# Reading a nanobody interface, substitution by substitution

The target was the molybdopterin synthase sulfur carrier subunit from Actinomyces, and the binder was a nanobody of 119 residues. Every structure and outcome here was computed, and none was confirmed by experiment. Numbering runs sequentially along each chain and follows no antibody scheme.

Target sequence: MIALTLRYFAGAAEAAGRQEERLEVPAGTAVAALREQLAGRSTQMATTISICSLLVNSRSVPADSLQPLSEGDAVDILPPFAGG

Starting nanobody: EVQLLESGGGLVQPGGSLRLSCAASGRSINFILMAWFRQAPGKERELVSEIYIGGYIYYADSVKGRFTISRDNSKNTLYLQMNSLKPEDTAVYYCNALSLRGGRLYEYWGQGTLVTVSS

Folding the sequences together gives this model.
Amino acid sequence: MIALTLRYFAGAAEAAGRQEERLEVPAGTAVAALREQLAGRSTQMATTISICSLLVNSRSVPADSLQPLSEGDAVDILPPFAGG
Amino acid sequence: EVQLLESGGGLVQPGGSLRLSCAASGRSINFILMAWFRQAPGKERELVSEIYIGGYIYYADSVKGRFTISRDNSKNTLYLQMNSLKPEDTAVYYCNALSLRGGRLYEYWGQGTLVTVSS
Repeated sequence: MIALTLRYFAGAAEAAGRQEERLEVPAGTAVAALREQLAGRSTQMATTISICSLLVNSRSVPADSLQPLSEGDAVDILPPFAGG
Repeated sequence: EVQLLESGGGLVQPGGSLRLSCAASGRSINFILMAWFRQAPGKERELVSEIYIGGYIYYADSVKGRFTISRDNSKNTLYLQMNSLKPEDTAVYYCNALSLRGGRLYEYWGQGTLVTVSS
């Protein structure tokens, strides 16, 4: 297991019910797999996460990235900026 | 170099009002989120309110109905109107801002401004 720190912003925090959490995932878990895990928590999370950008250690990654996460990674979950 | 500078803190009686300001100095940057945090002596820093570029606004339950966050995008200035102040609002208030440039998230903090609510 590896430990991540997740931060949720704006409507993502509302969907998650918190601004921050520590989450443990299996070693080798990819960003895409993390998105699926978060989306599975509730219908509201599924809807919200589908339109959010994820940043790993302050850098954006593609939604379908197979890049594995590492111990201590910070993941920021940001809603879109444009068009309301 | 971007710097955030808070102002408007001071001593006020319970039931009074204060307006905090946070001005960005340096080069012009479009912030995607600006927020107010506060830290009372002996307590953890807590989110008071935030405003996201798409218009989303959050208030902590303890300040809803008493505090109003706003921003002037033309000046990159954040405001917090604090009404009906209580002794529990006594804290150092910090301005926080995020920008996203070239796929990288930048986070900025001010040095804080003290608000004391006391008789």

In the starting model, the binder's CDR1 placed Ile32 against target Leu78 and Phe81, and Leu33 against target Phe9. In CDR2, Glu50 hydrogen-bonded to the backbone of target Ala10, while Tyr52, Ile53 and Tyr56 together covered target Ala10, Gly11, Pro79 and Phe81. Framework Leu47 touched target Gln19.

In CDR3, Leu98 met target Phe9 and Leu100 met target Phe81. Binder residues Gly103 to Leu105 ran along the target loop from Ser58 to Ser60, and Glu107 formed a salt bridge with target Arg7. Each variant was compared with its parent, the best design up to that point.

## 1. I32K, Y56W and L105R

The variant combining I32K, Y56W and L105R was predicted to bind far worse than the parent. It could not be placed reliably, so its new contacts were unknown. Binder Ile32 had lain against target Leu78 and Phe81, Tyr56 against Ala10 and Gly11, and Leu105 against Leu55, Ser58 and Asp76. Adding charges to largely nonpolar contacts may have been costly, but no substitution was isolated.

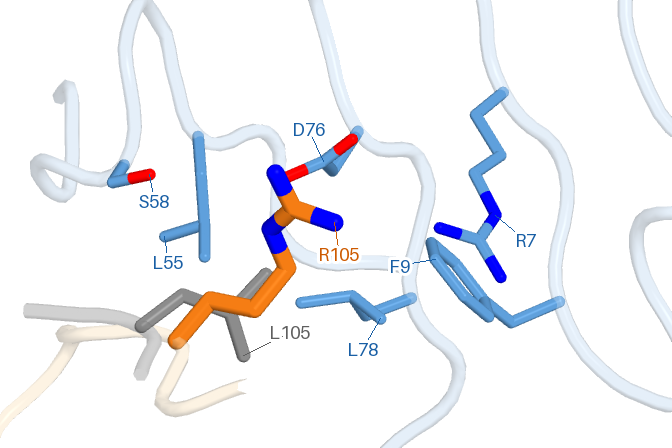
L105R is shown near target Arg7, Leu55, Ser58 and Asp76, with the old side chain gray, the new one orange and target residues blue. Throughout, dashed lines are the polar contacts of just the one model drawn; the text follows the consensus of the predictions, so the two can differ.

## 2. Y52R

The Y52R variant was expected to show much weaker binding than the parent. Binder Tyr52 had rested against target Ala10, Pro79 and Phe81 and hydrogen-bonded to the Pro79 backbone. Arginine gave no dependable pose. A flexible, charged chain probably could not replace a rigid ring with a well-placed hydroxyl.

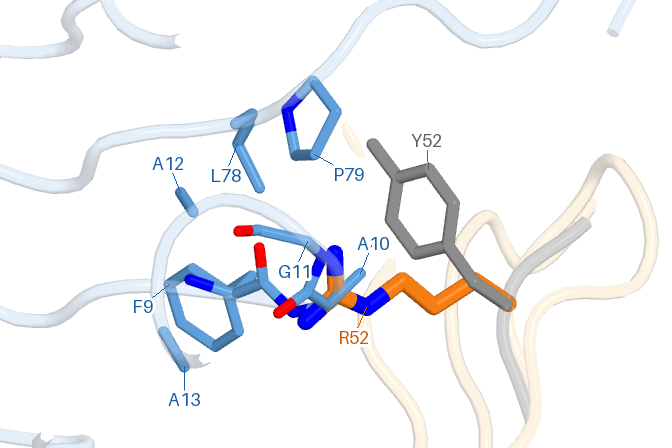
Y52R, laid onto the parent's pose, is shown with target Phe9, Ala10, Leu78 and Pro79.

## 3. L33I

After L33I, the modelled interface was far less stable. Binder Leu33 had touched target Phe9, whereas the isoleucine variant had no trustworthy placement. Isoleucine is equally large but branches nearer the backbone, so shape may have mattered here.

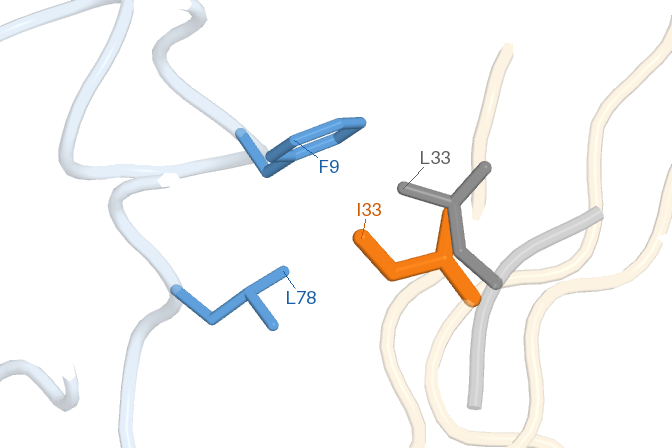
L33I is shown beside target Phe9 and Leu78.

## 4. I32P, L33V and G103P

Built from the parent with I32P, L33V and G103P, this variant was a much weaker binder in the prediction, with an uncertain pose. Binder Gly103 had hydrogen-bonded through its backbone to target Ser60. Proline restricts the backbone and lacks an amide hydrogen, but the CDR1 substitutions, facing target Phe9, Leu78 and Phe81, could equally have been responsible.

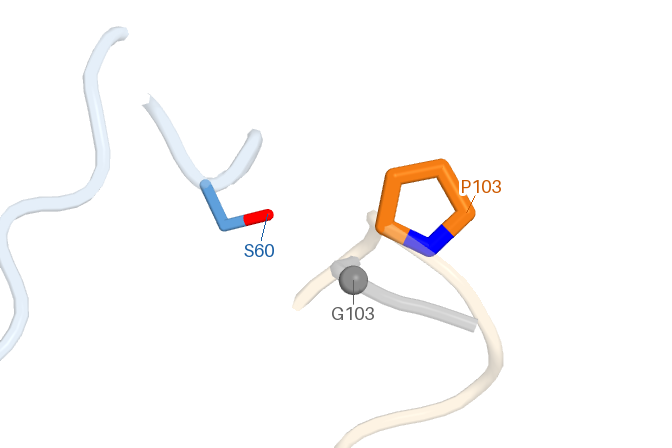
G103P is shown next to target Ser60.

## 5. Y52F

After Y52F, the binder was predicted to hold the target far more loosely, and its position was unresolved. Phenylalanine kept the ring and removed only the hydroxyl. This suggested that the hydrogen bond from binder Tyr52 to the backbone of target Pro79 was an important anchor.

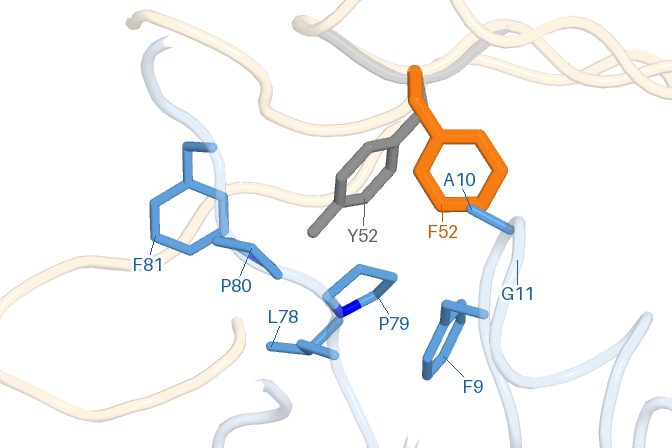
Y52F, superimposed on the parent's pose, is shown with target Ala10, Pro79 and Phe81.

## 6. Y58L, L100F and G103L

With Y58L, L100F and G103L in the binder, the complex was computed to be much less stable. Binder Tyr58 had only grazed target Gln19, Leu100 had met Phe81, and Gly103 had bonded to Ser60. Leucine might have crowded the close approach to Ser60, though without a reliable pose the cause stayed open.

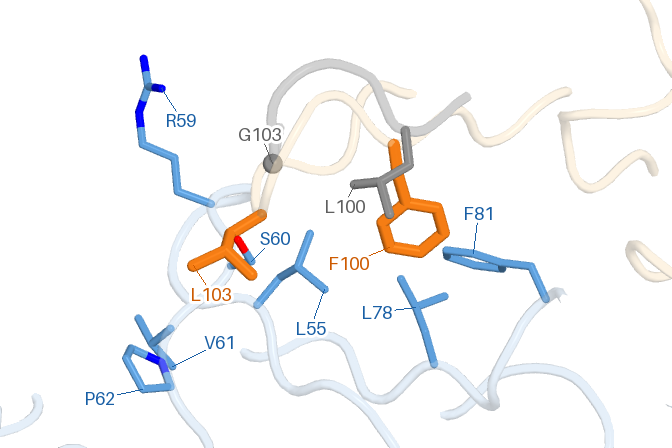
L100F and G103L, laid onto the parent's pose, are shown with target Leu55, Ser60 and Phe81.

## 7. Y56F

The Y56F variant was predicted to bind about as well as the parent, which was retained. Like the tyrosine, binder Phe56 covered target Ala10 and Gly11, and it also reached Glu14. In this parent, the ring seemed sufficient without its hydroxyl.

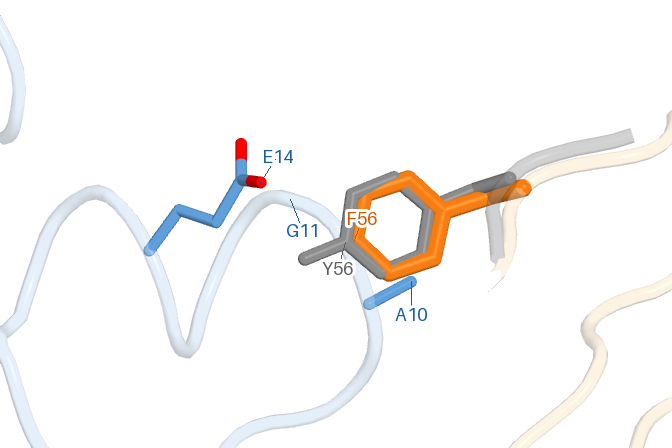
Y56F is shown against target Ala10, Gly11 and Glu14.

## 8. I32F, Y52E and Y58N

The variant carrying I32F, Y52E and Y58N was expected to show far weaker binding, and no convincing arrangement emerged. Losing binder Tyr52 and its bond to target Pro79 was a likely cause, given the earlier results there. The larger side chain near target Phe81 and the smaller one near Gln19 could not be judged separately.

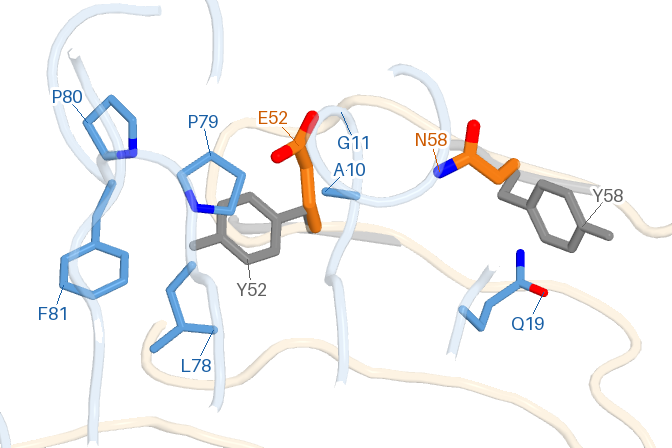
Y52E and Y58N, superimposed on the parent's pose, are shown with target Ala10, Gln19, Pro79 and Phe81.

## 9. L105F

The predicted interface after L105F was much less stable. Binder Leu105 had nestled among target Leu55, Ser58 and Asp76, with a backbone hydrogen bond to Ser58. The phenylalanine variant could not be positioned with confidence, perhaps because the site was too confined for a broad, flat ring.

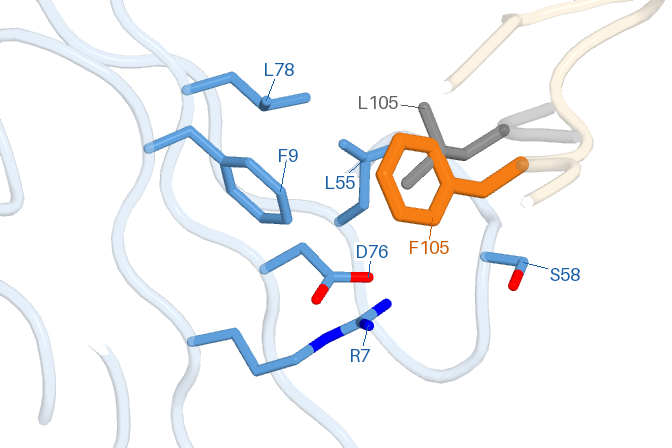
L105F is shown among target Leu55, Ser58, Asp76 and Leu78.

## 10. L100I

The L100I variant was computed to be a stronger binder than its parent, and it became the new parent. Binder Ile100 touched target Phe81 just as leucine had, while binder Leu105 lost contact with target Leu55. These contacts did not explain the gain.

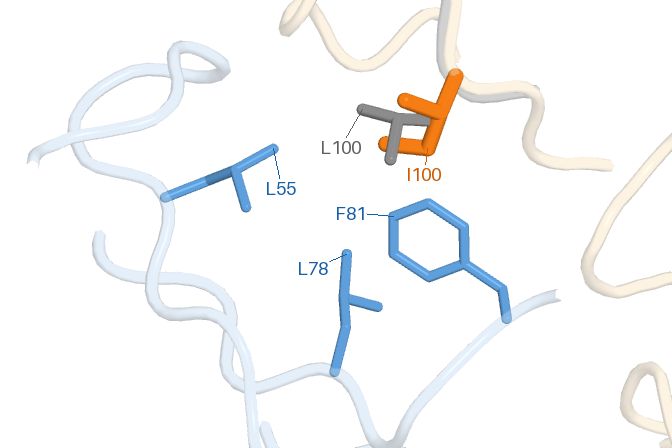
L100I is shown with target Leu55, Leu78 and Phe81.

## 11. L33Y, I53D and R104Y

After L33Y, I53D and R104Y, the binder was predicted to hold the target more tightly, and all three were carried forward. Binder Tyr33 kept the contact with target Phe9. Asp53 stayed against target Phe81 and added a hydrogen bond to the Ala82 backbone. Tyr104 lay along target Ser58 and Arg59, removing the close approach of two positive charges. Each substitution could have helped, but none was tested alone.

Elsewhere, binder Tyr52 gained target Phe9, Leu105 regained Leu55, and Tyr56 now hydrogen-bonded to Glu14. Binder Ile32 lost target Leu78, Tyr56 lost Gly11, and Glu50 lost its bond to Ala10.

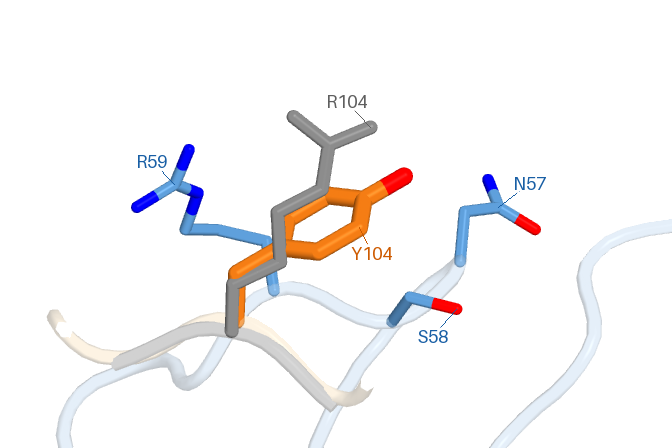
R104Y is shown beside target Asn57, Ser58 and Arg59.

## 12. Y56H

Once the binder acquired Y56H, the modelled complex was far less stable. Binder Tyr56 had lain against target Ala10 and hydrogen-bonded to Glu14, whereas histidine only brushed Ala10, Gly11 and Glu14. Binder Tyr52 lost its contact and bond with target Pro79, bonding to the Ala10 backbone instead, and Asp53 left target Phe81. Since phenylalanine had been tolerated earlier, the smaller, more polar ring probably gave CDR2 too little support.

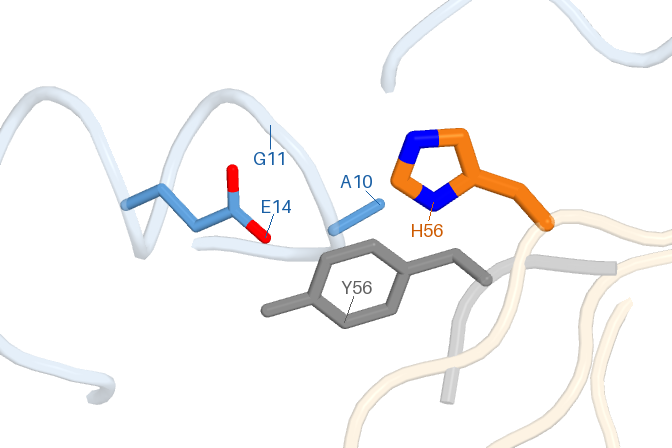
Y56H is shown with target Ala10, Gly11 and Glu14.

## 13. I100F

The I100F variant was predicted to bind better and replaced the parent. Binder Phe100 kept the contact with target Phe81 and extended to Leu55, while binder Leu105 gained target Leu78. The larger ring appeared to fill this hydrophobic patch more completely. Phenylalanine had also appeared here in variant 6, but with other substitutions and a different parent.

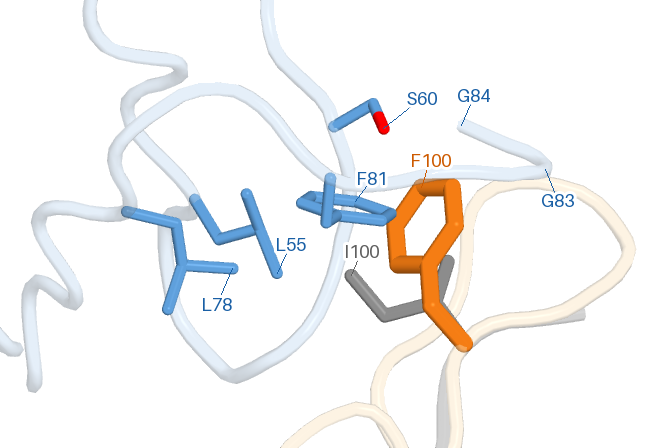
I100F is shown with target Leu55, Leu78 and Phe81.

## 14. F100L

The F100L variant was expected to show much weaker binding than the parent. Restoring the binder's original leucine preserved the contact with target Phe81 but gave up Leu55. This supported the inference that phenylalanine helped by spanning both.

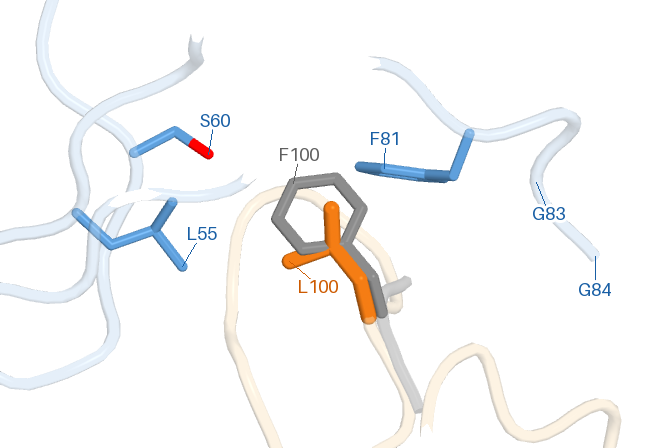
F100L is shown near target Leu55 and Phe81.

## 15. Y104F

After Y104F, the computed interface was about as stable as before, and the parent kept its tyrosine. Either ring at binder position 104 rested against target Ser58 and Arg59, so the hydroxyl seemed to add little.

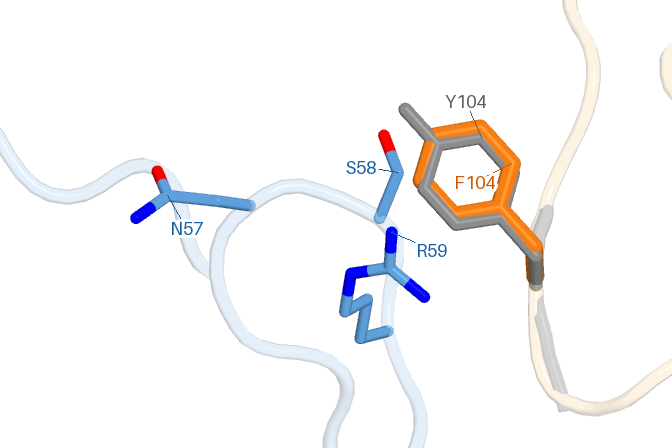
Y104F is shown alongside target Asn57, Ser58 and Arg59.

## 16. Y33L, D53E and G103S

Made from the parent by Y33L, D53E and G103S, this variant was a far weaker binder in the prediction. It removed the binder's ring facing target Phe9, lengthened the side chain bonded to Ala82, and added a side chain beside Ser60. Its pose was too uncertain to show which change mattered.

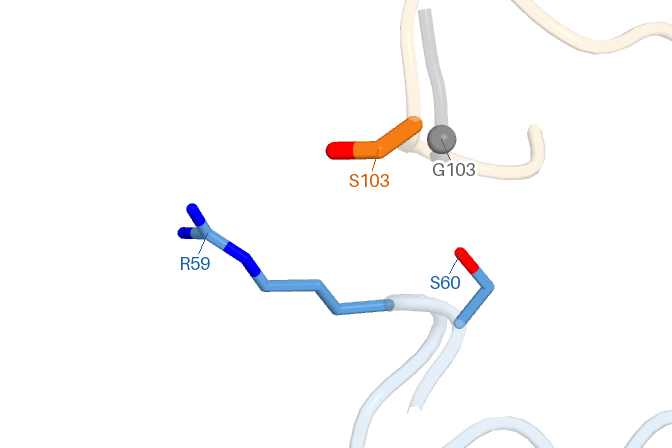
G103S is shown next to target Arg59 and Ser60.

## 17. I32K

After I32K, the binder was expected to hold the target much more loosely, and it had no reliable placement. Binder Ile32 had leaned on target Phe81. Lysine, here tested alone, probably suited that nonpolar contact poorly because its charge prefers water.

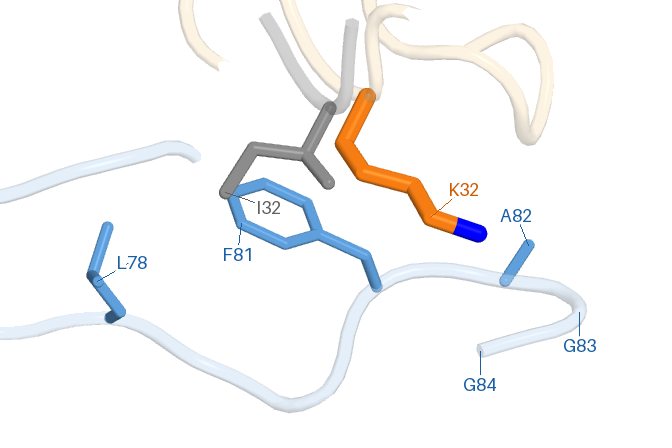
I32K is shown near target Leu78, Phe81 and Ala82.

## 18. Y33W, Y52F and E107R

With Y33W, Y52F and E107R, the complex was predicted to be far less stable, and its geometry was unresolved. The binder gained bulk at target Phe9, lost the hydroxyl bonded to Pro79, and had a positive charge in place of its salt bridge partner for Arg7. Y52F alone had been damaging in an earlier parent, so the other substitutions could not be judged.

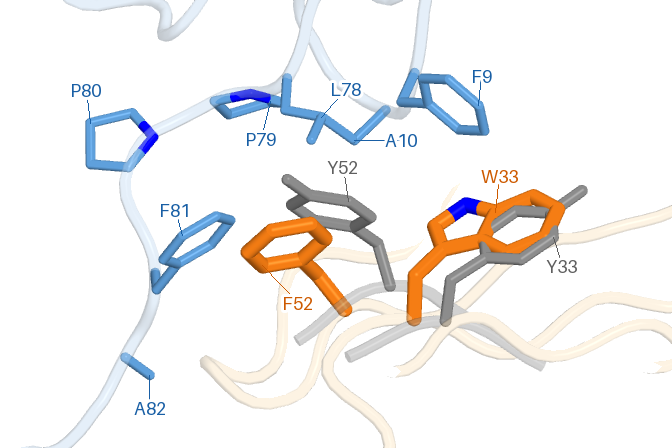
Y52F and Y33W are shown with target Phe9, Ala10, Pro79 and Phe81.

## The resulting design and what the target wanted

The best design was variant 13, which differed from the start by L33Y, I53D, L100F and R104Y. Its interface was modelled with confidence, and its predicted binding was far better than that of the starting nanobody.

Final nanobody: EVQLLESGGGLVQPGGSLRLSCAASGRSINFIYMAWFRQAPGKERELVSEIYDGGYIYYADSVKGRFTISRDNSKNTLYLQMNSLKPEDTAVYYCNALSFRGGYLYEYWGQGTLVTVSS

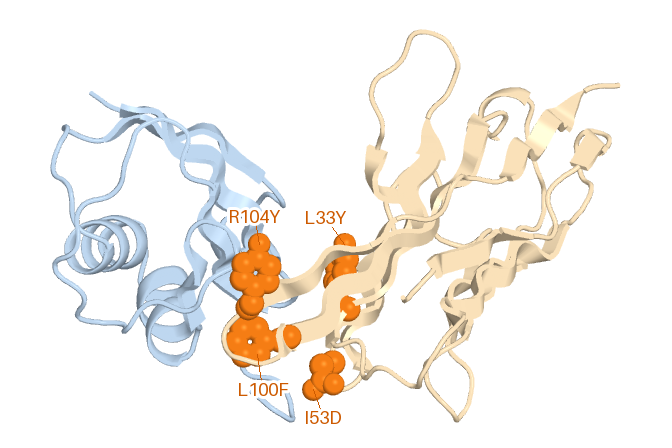
The whole final complex is shown with the target pale blue, the binder pale orange and the side chains that differ from the start as orange spheres.

The predictions favored close nonpolar coverage of target Phe9, Leu55, Leu78 and Phe81. On the binder, this meant phenylalanine at 100, leucine at 105 and isoleucine at 32, with Tyr33 and Leu98 against target Phe9. Binder position 52 appeared to need tyrosine, hydroxyl included, to reach the backbone of target Pro79. At binder positions 56 and 104, tyrosine and phenylalanine fared alike in the parents where they were compared.

The favored design also had binder Asp53 bonded to target Ala82, Gly103 bonded to Ser60, and Glu107 paired with Arg7, although none of these was varied alone. The predictions argued against lysine at binder position 32, isoleucine at 33, histidine at 56, a return to leucine at 100, phenylalanine at 105, and every tested replacement of Tyr52.